An arginine in a loop just past the end of a helix marks this site on the ketoreductase (KR) domain-containing protein from Fusarium oxysporum. Small residues flank it, and charged side chains line the nearby helices.

Target sequence: MSSYVISGVSRGIGFELLRQLSENPANSVFGLVRNKAAVETKVAAEIGRSNIYIIQADTTDPDALKKAAQVVSEKTNGTLDYIIA

The binder is an antibody Fv. Its heavy (HC) and light (LC) chains are each numbered sequentially, not by an antibody scheme.

Starting design: VH: EVQLQESGPSLVKPSQTLSLTCSVTGDSITNGDLSWIRKFPGNKLEYMGYISYRGRTYYHPSLKSRISITRDTSKNQYYLQLNSVTTEDTATYYCARGSYVYWGQGTSVTVSS VL: DIVLTQSPATLSVTPGDSVSLSCRASQSVGYRLHWYQQKSHESPRLLIKYGDDPYSGIPSRFSGSGSGTDFTLSINSVETEDFGMYFCQQDNTLPSTFGGGTKLEIK

Backbone model:
């Protein structure tokens, strides 16, 4: 099982990384976005996998990034394998 | 909006092949994965397998010898075949998009002589 | 296969009551445990994913907790539309498996 955190996943390259890395159901793929509700709905419609976790975080806000890291650490039991910016 | 609908026979005789279709509207099937799940009498759910957006398949080990999941991207449809059915295959069959947010309405299949 | 045991099998409650539904796994599934509602003549509806993360649009009276082997779905102040079946599902280990369900019914 590999764990990935990806910033900027609402569209473009980040969204495609969600799609490709999540194809392996043993992976846990975390996406950081500004608007969780909108992106979560898009992911459900266009990718449709349960091993994708969308976290609301403004990547320009250090406090938001710190909170997002706590969520990821909790879900991965502190064992994050990859970070992609 | 993504919508899924199962279709196929409601009655199949033992030893025959059960064939079901999942028709998808609102998005191309090349954009997502599809799982087949069935619900037995008594409300027990069983994950049967999936086909990925690239066409790779995974089958439940107990079904691997008799299950096939395929698709036709030009028709935007998925197919389930289950060979050599018995009365124990009587269930409601669902197709669901991989996150299980989008489900079909289900189709009831009875295996009986 | 990972066995998910849901308890109780049936909960009989009056609207306005608060309830907790249990799902226990035969081995650890980490946080990869998801909850679904299925009402009569409807398809399953995703409620909670990853143990404690409600899906978009799910009413706030639904919440999830737990990790590893012991998970809880809580419904604060049950409403009449909440009656039906509730299932847990794990996707940590293939094959993915479901619990046997809890029926929430009116008292």
């Amino acid at each position: 099982m590999s764990s990935y955190v990806i910033s900027g996943v609402s569209r473009g390259i980040g969204f495609e990384l969600l799609r490709q890395l999540s194809e392996n159901p043993a992976n846990s793929v975390f996406g950081l976005v500004r608007n969780k509700a909108a992106v979560e709905t898009k992911v459900a419609a266009e990718i449709g996998r349960s091993n994708i976790y969308i976290i609301q975080a403004d990547t320009t806000d250090p406090d938001a990034l710190k909170k997002a890291a706590q969520v990821v650490s909790e879900k991965t039991n502190g064992t994050l394998d990859y970070i992609i910016a | 909006e993504v919508q899924l609908q199962e279709s196929g026979p409601s009655l199949v005789k033992p030893s025959q092949t059960l064939s079901l279709t999942c028709s998808v509207t609102g998005d191309s099937i090349t954009n997502g994965d599809l799982s087949w799940i069935r619900k037995f009498p008594g409300n027990k759910l069983e994950y049967m397998g999936y086909i990925s957006y690239r066409g790779r398949t995974y089958y439940h080990p107990s079904l691997k010898s008799r299950i096939s999941i395929t698709r036709d991207t030009s028709k935007n449809q998925y197919y389930l075949q289950l060979n050599s059915v018995t009365t124990e295959d009587t269930a409601t069959y669902y197709c669901a998009r991989g996150s299980y947010v989008y489900w079909g309405q289900g189709t009831s299949v009875t295996v009986s002589s | 296969d990972i066995v998910l045991t849901q308890s109780p099998a049936t909960l009989s409650v009056t609207p306005g009551d608060s309830v907790s539904l249990s799902c226990r796994a035969s081995q650890s599934v980490g946080y990869r445990l998801h909850w679904y509602q299925q009402k009569s003549h409807e398809s399953p509806r995703l409620l909670i994913k990853y143990g404690d993360d409600p899906y978009s649009g799910i009413p706030s009276r639904f919440s999830g907790s737990g990790s590893g082997t012991d998970f809880t779905l809580s419904i604060n102040s049950v409403e009449t539309e909440d009656f039906g079946m509730y299932f847990c599902q794990q996707d940590n280990t293939l094959p993915s498996t479901f619990g046997g369900g809890t029926k929430l019914e009116i008292k």

All structures and effects on binding here are computed from a model's view of the interface, not measured. Each design is built on the baseline, the best so far, and compared with it.

The first design is HC S52H + LC S56R. HC S52, in CDR-H2, only grazes target E23, while LC S56, in CDR-L2, hydrogen-bonds to target E40. With both edits in the binder, predicted affinity falls sharply. The model cannot place the variant reliably. Either larger side chain could be crowding the interface, but the pair cannot separate them. The starting design remains the baseline.

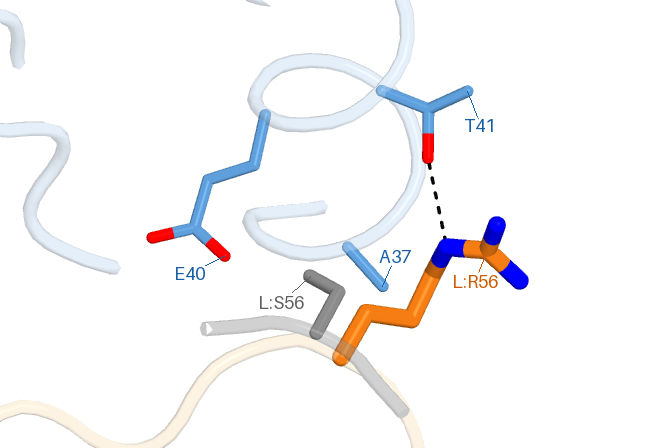
LC S56R near target A37, E40 and T41, with the old side chain gray, the new one orange and target residues blue. Throughout, dashed lines are the polar contacts of just the one model drawn; a bond that most other predictions lack is treated as absent in the text.

Next comes HC D33G + HC V101M. D33, in CDR-H1, forms a salt bridge with target R49, and V101, in CDR-H3, rests against target A44. Scoring the pair suggests much poorer binding. No dependable pose emerges. Glycine cannot pair with the arginine, and methionine may be too long for the space beside the alanine, so either could be responsible. Both are dropped.

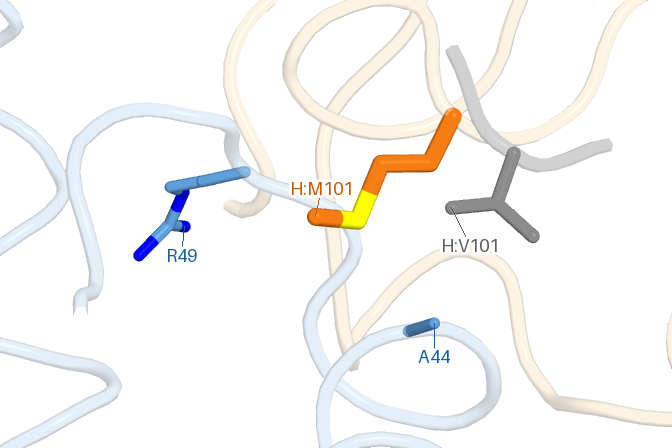
HC V101M overlaid on the baseline pose, with target A44 and R49.

HC Y102E replaces a CDR-H3 ring that lies against target A44 and A45. Once it is in the sequence, affinity is expected to be lower, and the edit is set aside. The pose is uncertain, but a carboxylate is probably a poor cover for alanine methyl groups, which cannot repay the cost of stripping away its water.

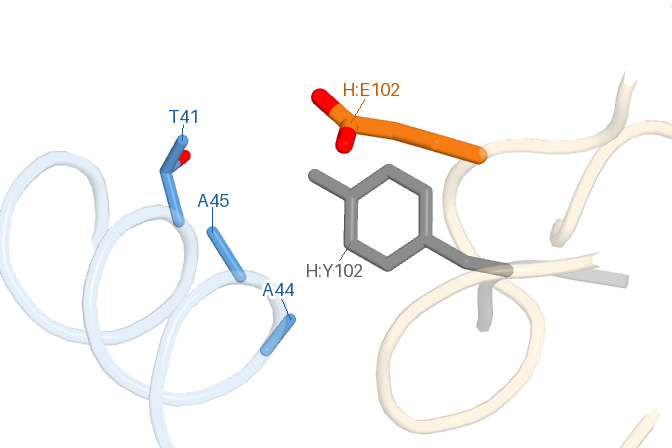
HC Y102E beside target T41, A44 and A45.

LC S56F changes the serine that hydrogen-bonds to target E40. Once it is introduced, the modelled interaction stays about as strong. The phenylalanine leans on target A37, apparently trading a polar contact for a nonpolar one of similar worth. The baseline keeps serine.

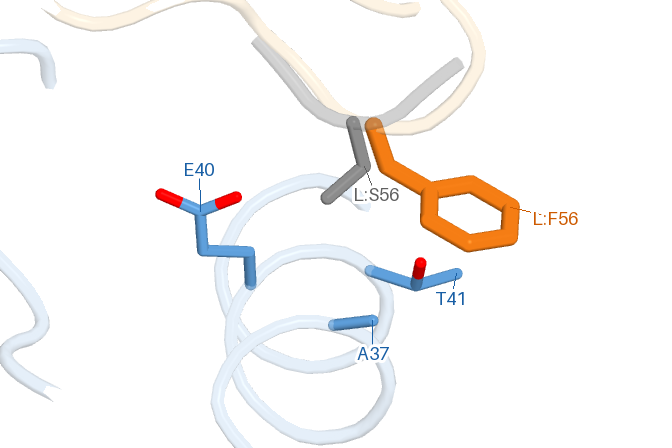
LC S56F with target A37, E40 and T41.

HC S99D sits in CDR-H3, where the serine lies against target G48 and R49 and makes a backbone-to-backbone hydrogen bond with G48. For the complex, this is a predicted affinity-enhancing change. Aspartate keeps those contacts and reaches target S50, while HC R97 gains a bond to the target I47 backbone. Negative charge plausibly suits the surroundings of target R49, although no new salt bridge appears. This becomes the baseline.

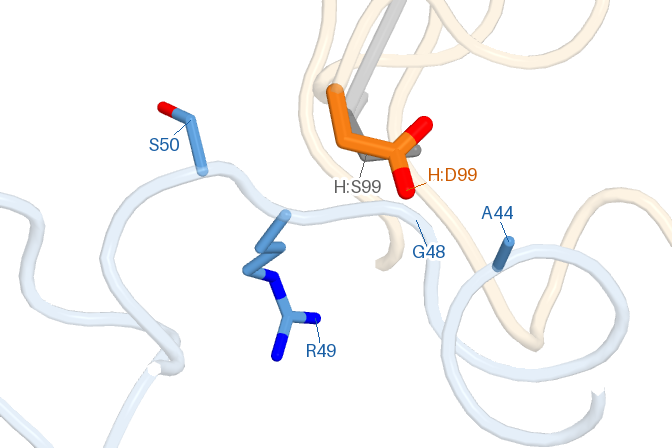
HC S99D with target A44, G48, R49 and S50.

In HC D27N + HC S52T, the CDR-H1 aspartate only brushes target A45 and E46, and the serine has no lasting contact. With this variant, the binder is predicted to bind more tightly. N27 hydrogen-bonds to the target A45 backbone, and T52 to target E23. HC R97 shifts its bond from the target I47 backbone to that of A44, and HC D33 bonds to I47 instead. An amide can donate to exposed carbonyls at the helix end, as a carboxylate cannot, though this pair alone does not apportion the credit. Both edits enter the baseline.

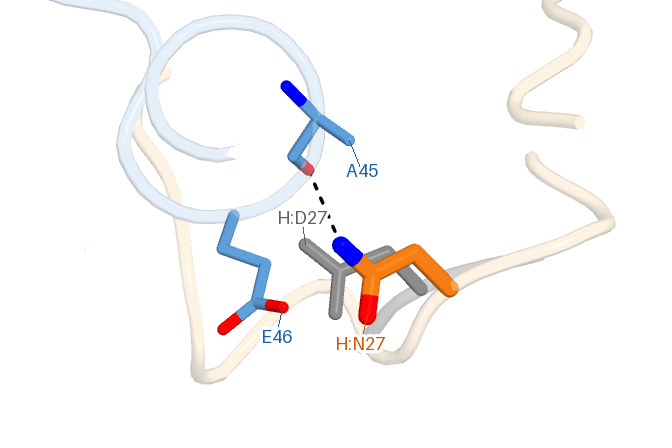
HC D27N beside target A45 and E46.

HC G98D + LC L94V alters a CDR-H3 glycine whose backbone bonds to that of target G48, and a CDR-L3 leucine that skims target P25. When you put these into the binder, computed affinity drops steeply. The model finds no convincing arrangement. The glycine is the likelier cause, since so close a backbone approach may leave no room for a side chain, but it is not tested alone. Neither edit is kept.

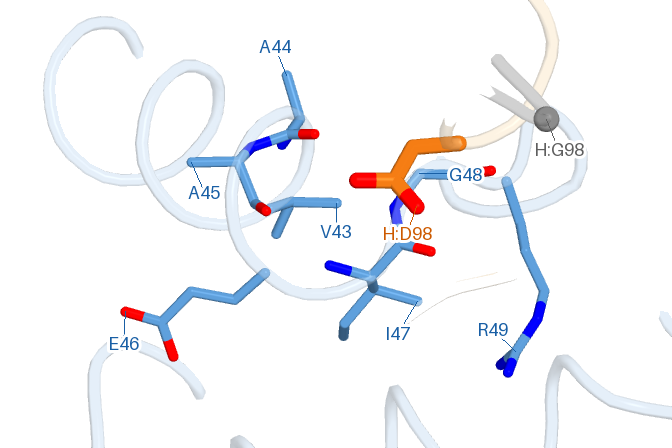
HC G98D overlaid on the baseline pose, along target V43 through R49.

HC R97T + HC Y102K changes both ends of CDR-H3. R97 hydrogen-bonds to the backbone of target A44 and A45, and Y102 covers A44. Scoring suggests far weaker binding. T97 makes only glancing contact with target G48, and K102 finds no stable partner. Threonine is probably too short to cap the helix end as arginine does, and the ring's packing disappears too. The baseline stands.

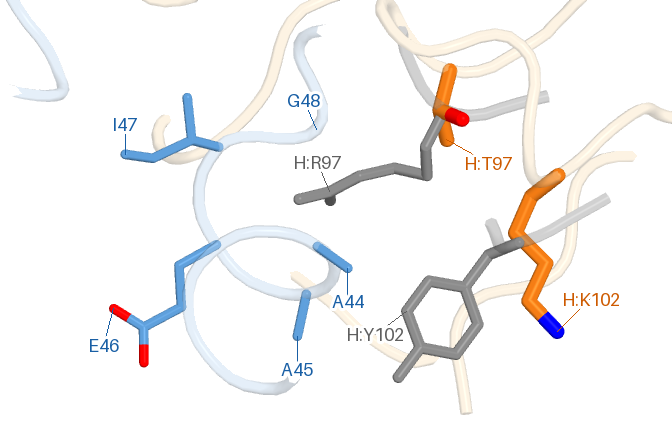
HC R97T + HC Y102K facing target A44 through G48.

HC N31Y + LC Y31G edits the first CDR of each chain. HC N31 touches target E46 and bonds through its backbone to target R19; LC Y31 bonds to target S28 and lies against target K75. With both in the sequence, expected affinity is lower. The new HC tyrosine rests on R19 without the hydrogen bond, and the LC glycine scarcely reaches K75. The added packing seemingly fails to make up for the lost contacts, and the pair is discarded.

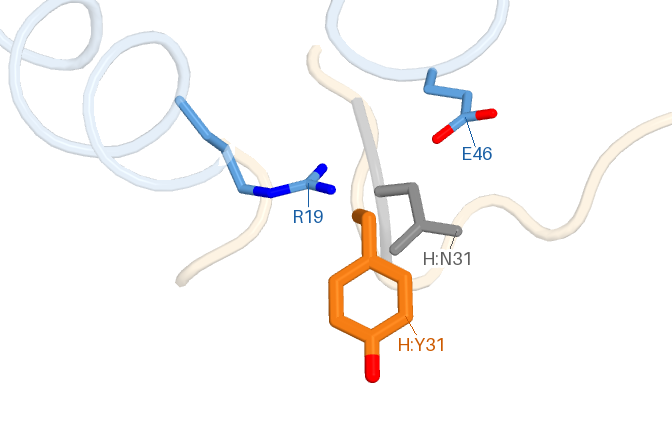
HC N31Y with target R19 and E46.

LC D91R replaces a CDR-L3 aspartate that hydrogen-bonds to target S50. Once it is introduced, the predicted interaction weakens. Arginine hardly meets S50, and the bonds from HC G98 to target G48 and HC R97 to target A44 also go. A long cation in place of a short acceptor likely disturbs the fit around the whole loop. Aspartate stays.

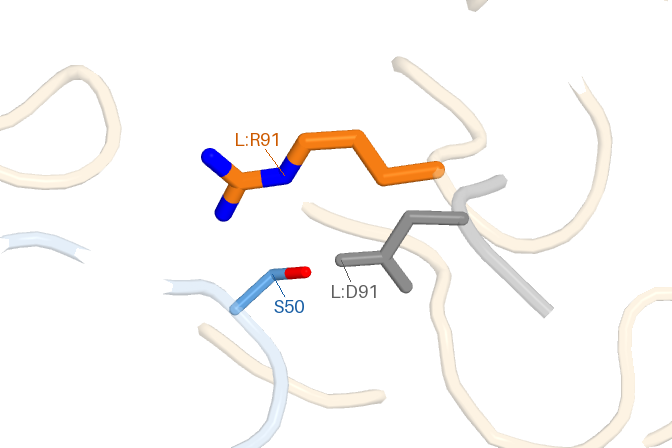
LC D91R beside target S50.

HC D99K reverses the charge of a residue that touches target A44, G48, R49 and S50 and bonds to the G48 backbone. In the modelled complex, it is an affinity-reducing change. Lysine loses that bond and only grazes G48 and S50. With aspartate ahead of both serine and lysine, the inference is that this spot near target R49 prefers a short acid. D99 is retained.

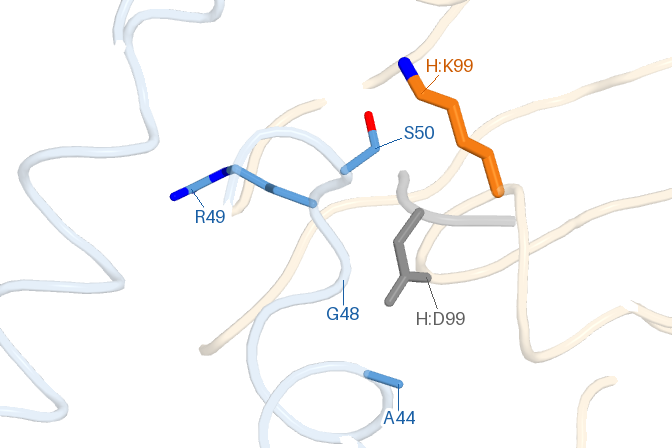
HC D99K with target A44, G48, R49 and S50.

HC R97F + HC Y102H returns to the arginine bonded to the target A44 and A45 backbone and the tyrosine over A44. This variant is predicted to bind much more loosely, and it is not carried forward. Its placement is unreliable. Phenylalanine, like threonine earlier, cannot reproduce the arginine's bonds, but both designs also change Y102, whose replacement alone is already unfavorable.

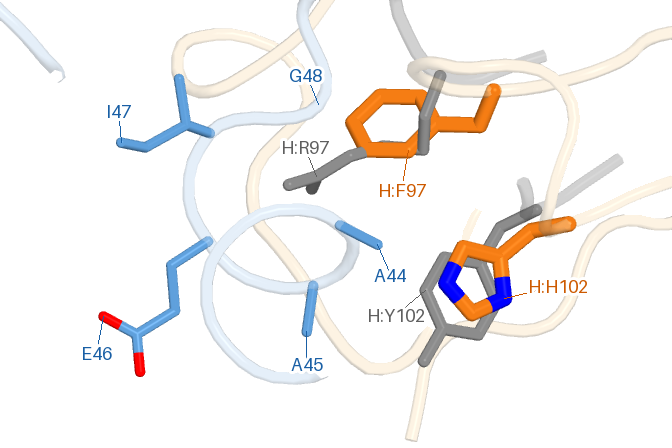
HC R97F + HC Y102H near target A44 through G48.

LC D53G removes a CDR-L2 side chain that forms a salt bridge with target K36 and touches target Y53, while sitting near the like charge of target E40. When you put it into the binder, predicted affinity falls. Glycine holds no lasting contact, and the salt bridge from LC K49 to E40 is lost too. The aspartate's contacts apparently outweigh any repulsion, so it remains.

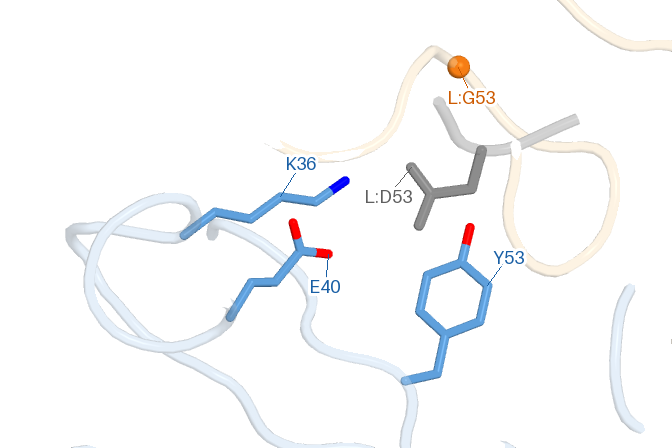
LC D53G with target K36, E40 and Y53.

HC N27D restores the starting residue where asparagine bonds to the target A45 backbone, leaving HC T52 in place. Scoring it suggests much poorer binding. Aspartate merely brushes target A45 and E46, while HC D33 and R97 lose their bonds to the target I47 and A44 backbone. This isolates position 27 as important in this baseline, probably because an acid cannot donate the bond and is repelled by E46. N27 is kept.

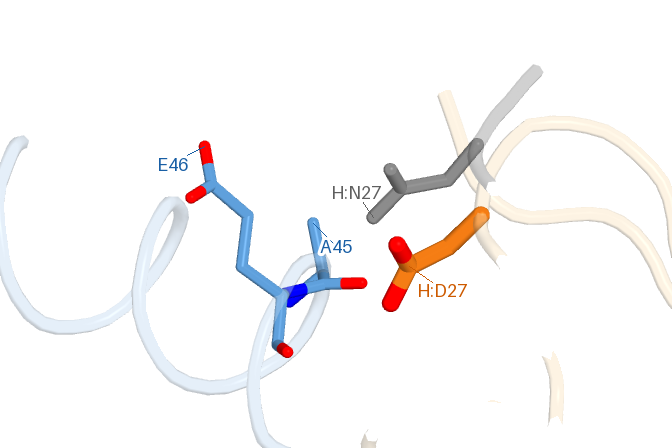
HC N27D next to target A45 and E46.

HC Y53N + LC K49R changes a CDR-H2 ring lying against target R19, E23 and R49, and a framework lysine salt-bridged to target E40. Once both are in the sequence, affinity is expected to be higher. HC N53 hydrogen-bonds to target R49, whereas LC R49 only skims E40. LC R32 gains a bond to target S50 and the LC S56 backbone gains one to E40, though HC N31 loses its bond to target R19. A small polar partner may suit the target arginine better than a ring, but neither edit is isolated. The pair becomes the baseline.

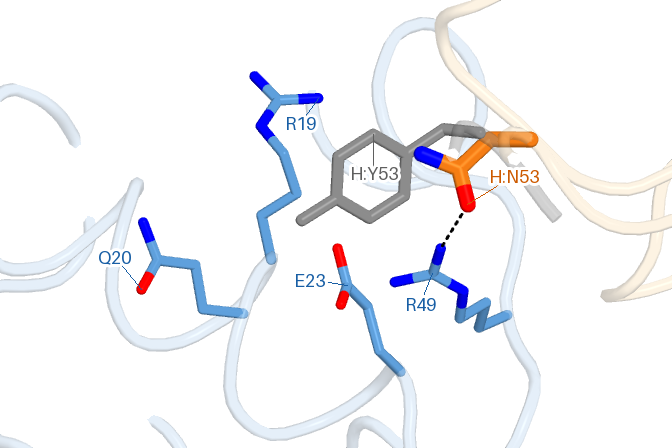
HC Y53N with target R19, Q20, E23 and R49.

In HC D99N + LC Y31W, the aspartate lies along target G48 to S50, bonded to the G48 backbone, and the tyrosine bonds to target S28 and touches K75. With these introduced, the computed interaction weakens. N99 keeps its backbone bond, but HC G98 loses its own. W31 spreads over target S28, F30, N51, Y53 and K75 without the S28 bond. The broader contact may not repay the lost charge and hydrogen bonds, though either edit could be the cause. The baseline is unchanged.

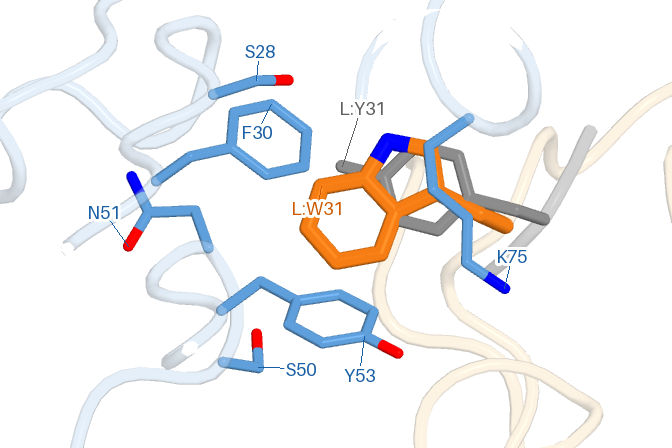
LC Y31W with target S28, F30, S50, N51, Y53 and K75.

The best design overall carries HC D27N + HC S52T + HC Y53N + HC S99D + LC K49R. Its predicted binding is far better than that of the start, with moderate confidence in the modelled interface.

Final design: VH: EVQLQESGPSLVKPSQTLSLTCSVTGNSITNGDLSWIRKFPGNKLEYMGYITNRGRTYYHPSLKSRISITRDTSKNQYYLQLNSVTTEDTATYYCARGDYVYWGQGTSVTVSS VL: DIVLTQSPATLSVTPGDSVSLSCRASQSVGYRLHWYQQKSHESPRLLIRYGDDPYSGIPSRFSGSGSGTDFTLSINSVETEDFGMYFCQQDNTLPSTFGGGTKLEIK

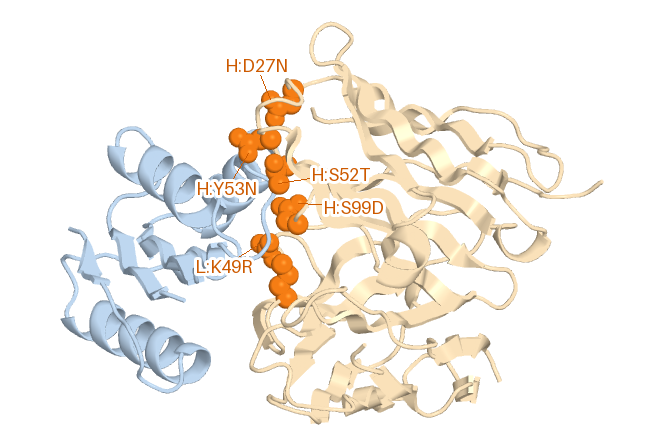
The final complex, with the target pale blue, the binder pale orange and side chains that differ from the start as orange spheres.

The predictions favor a binder that grips the backbone from target A44 to G48 and surrounds the following loop with short polar groups. The helix end suits hydrogen-bond donors, most clearly asparagine at HC 27 and probably arginine at HC 97. Tyrosine at HC 102 covers target A44, and glycine at HC 98 seems to let the backbones meet. Around target R49 and S50, aspartate is favored at HC 99 and LC 91, alongside the HC D33 salt bridge and the HC N53 hydrogen bond, whose separate worth is untested. Farther out, LC D53 pairs with target K36, while LC 56 tolerates serine or phenylalanine.

The predictions argue against acids at HC 27 or 102, long cations at HC 99 or LC 91, and stripping the side chain from LC 53. Added aromatic bulk brings no predicted gain in the designs that try it. Well-placed hydrogen bonds and matched charges appear to matter more here than extra contact area.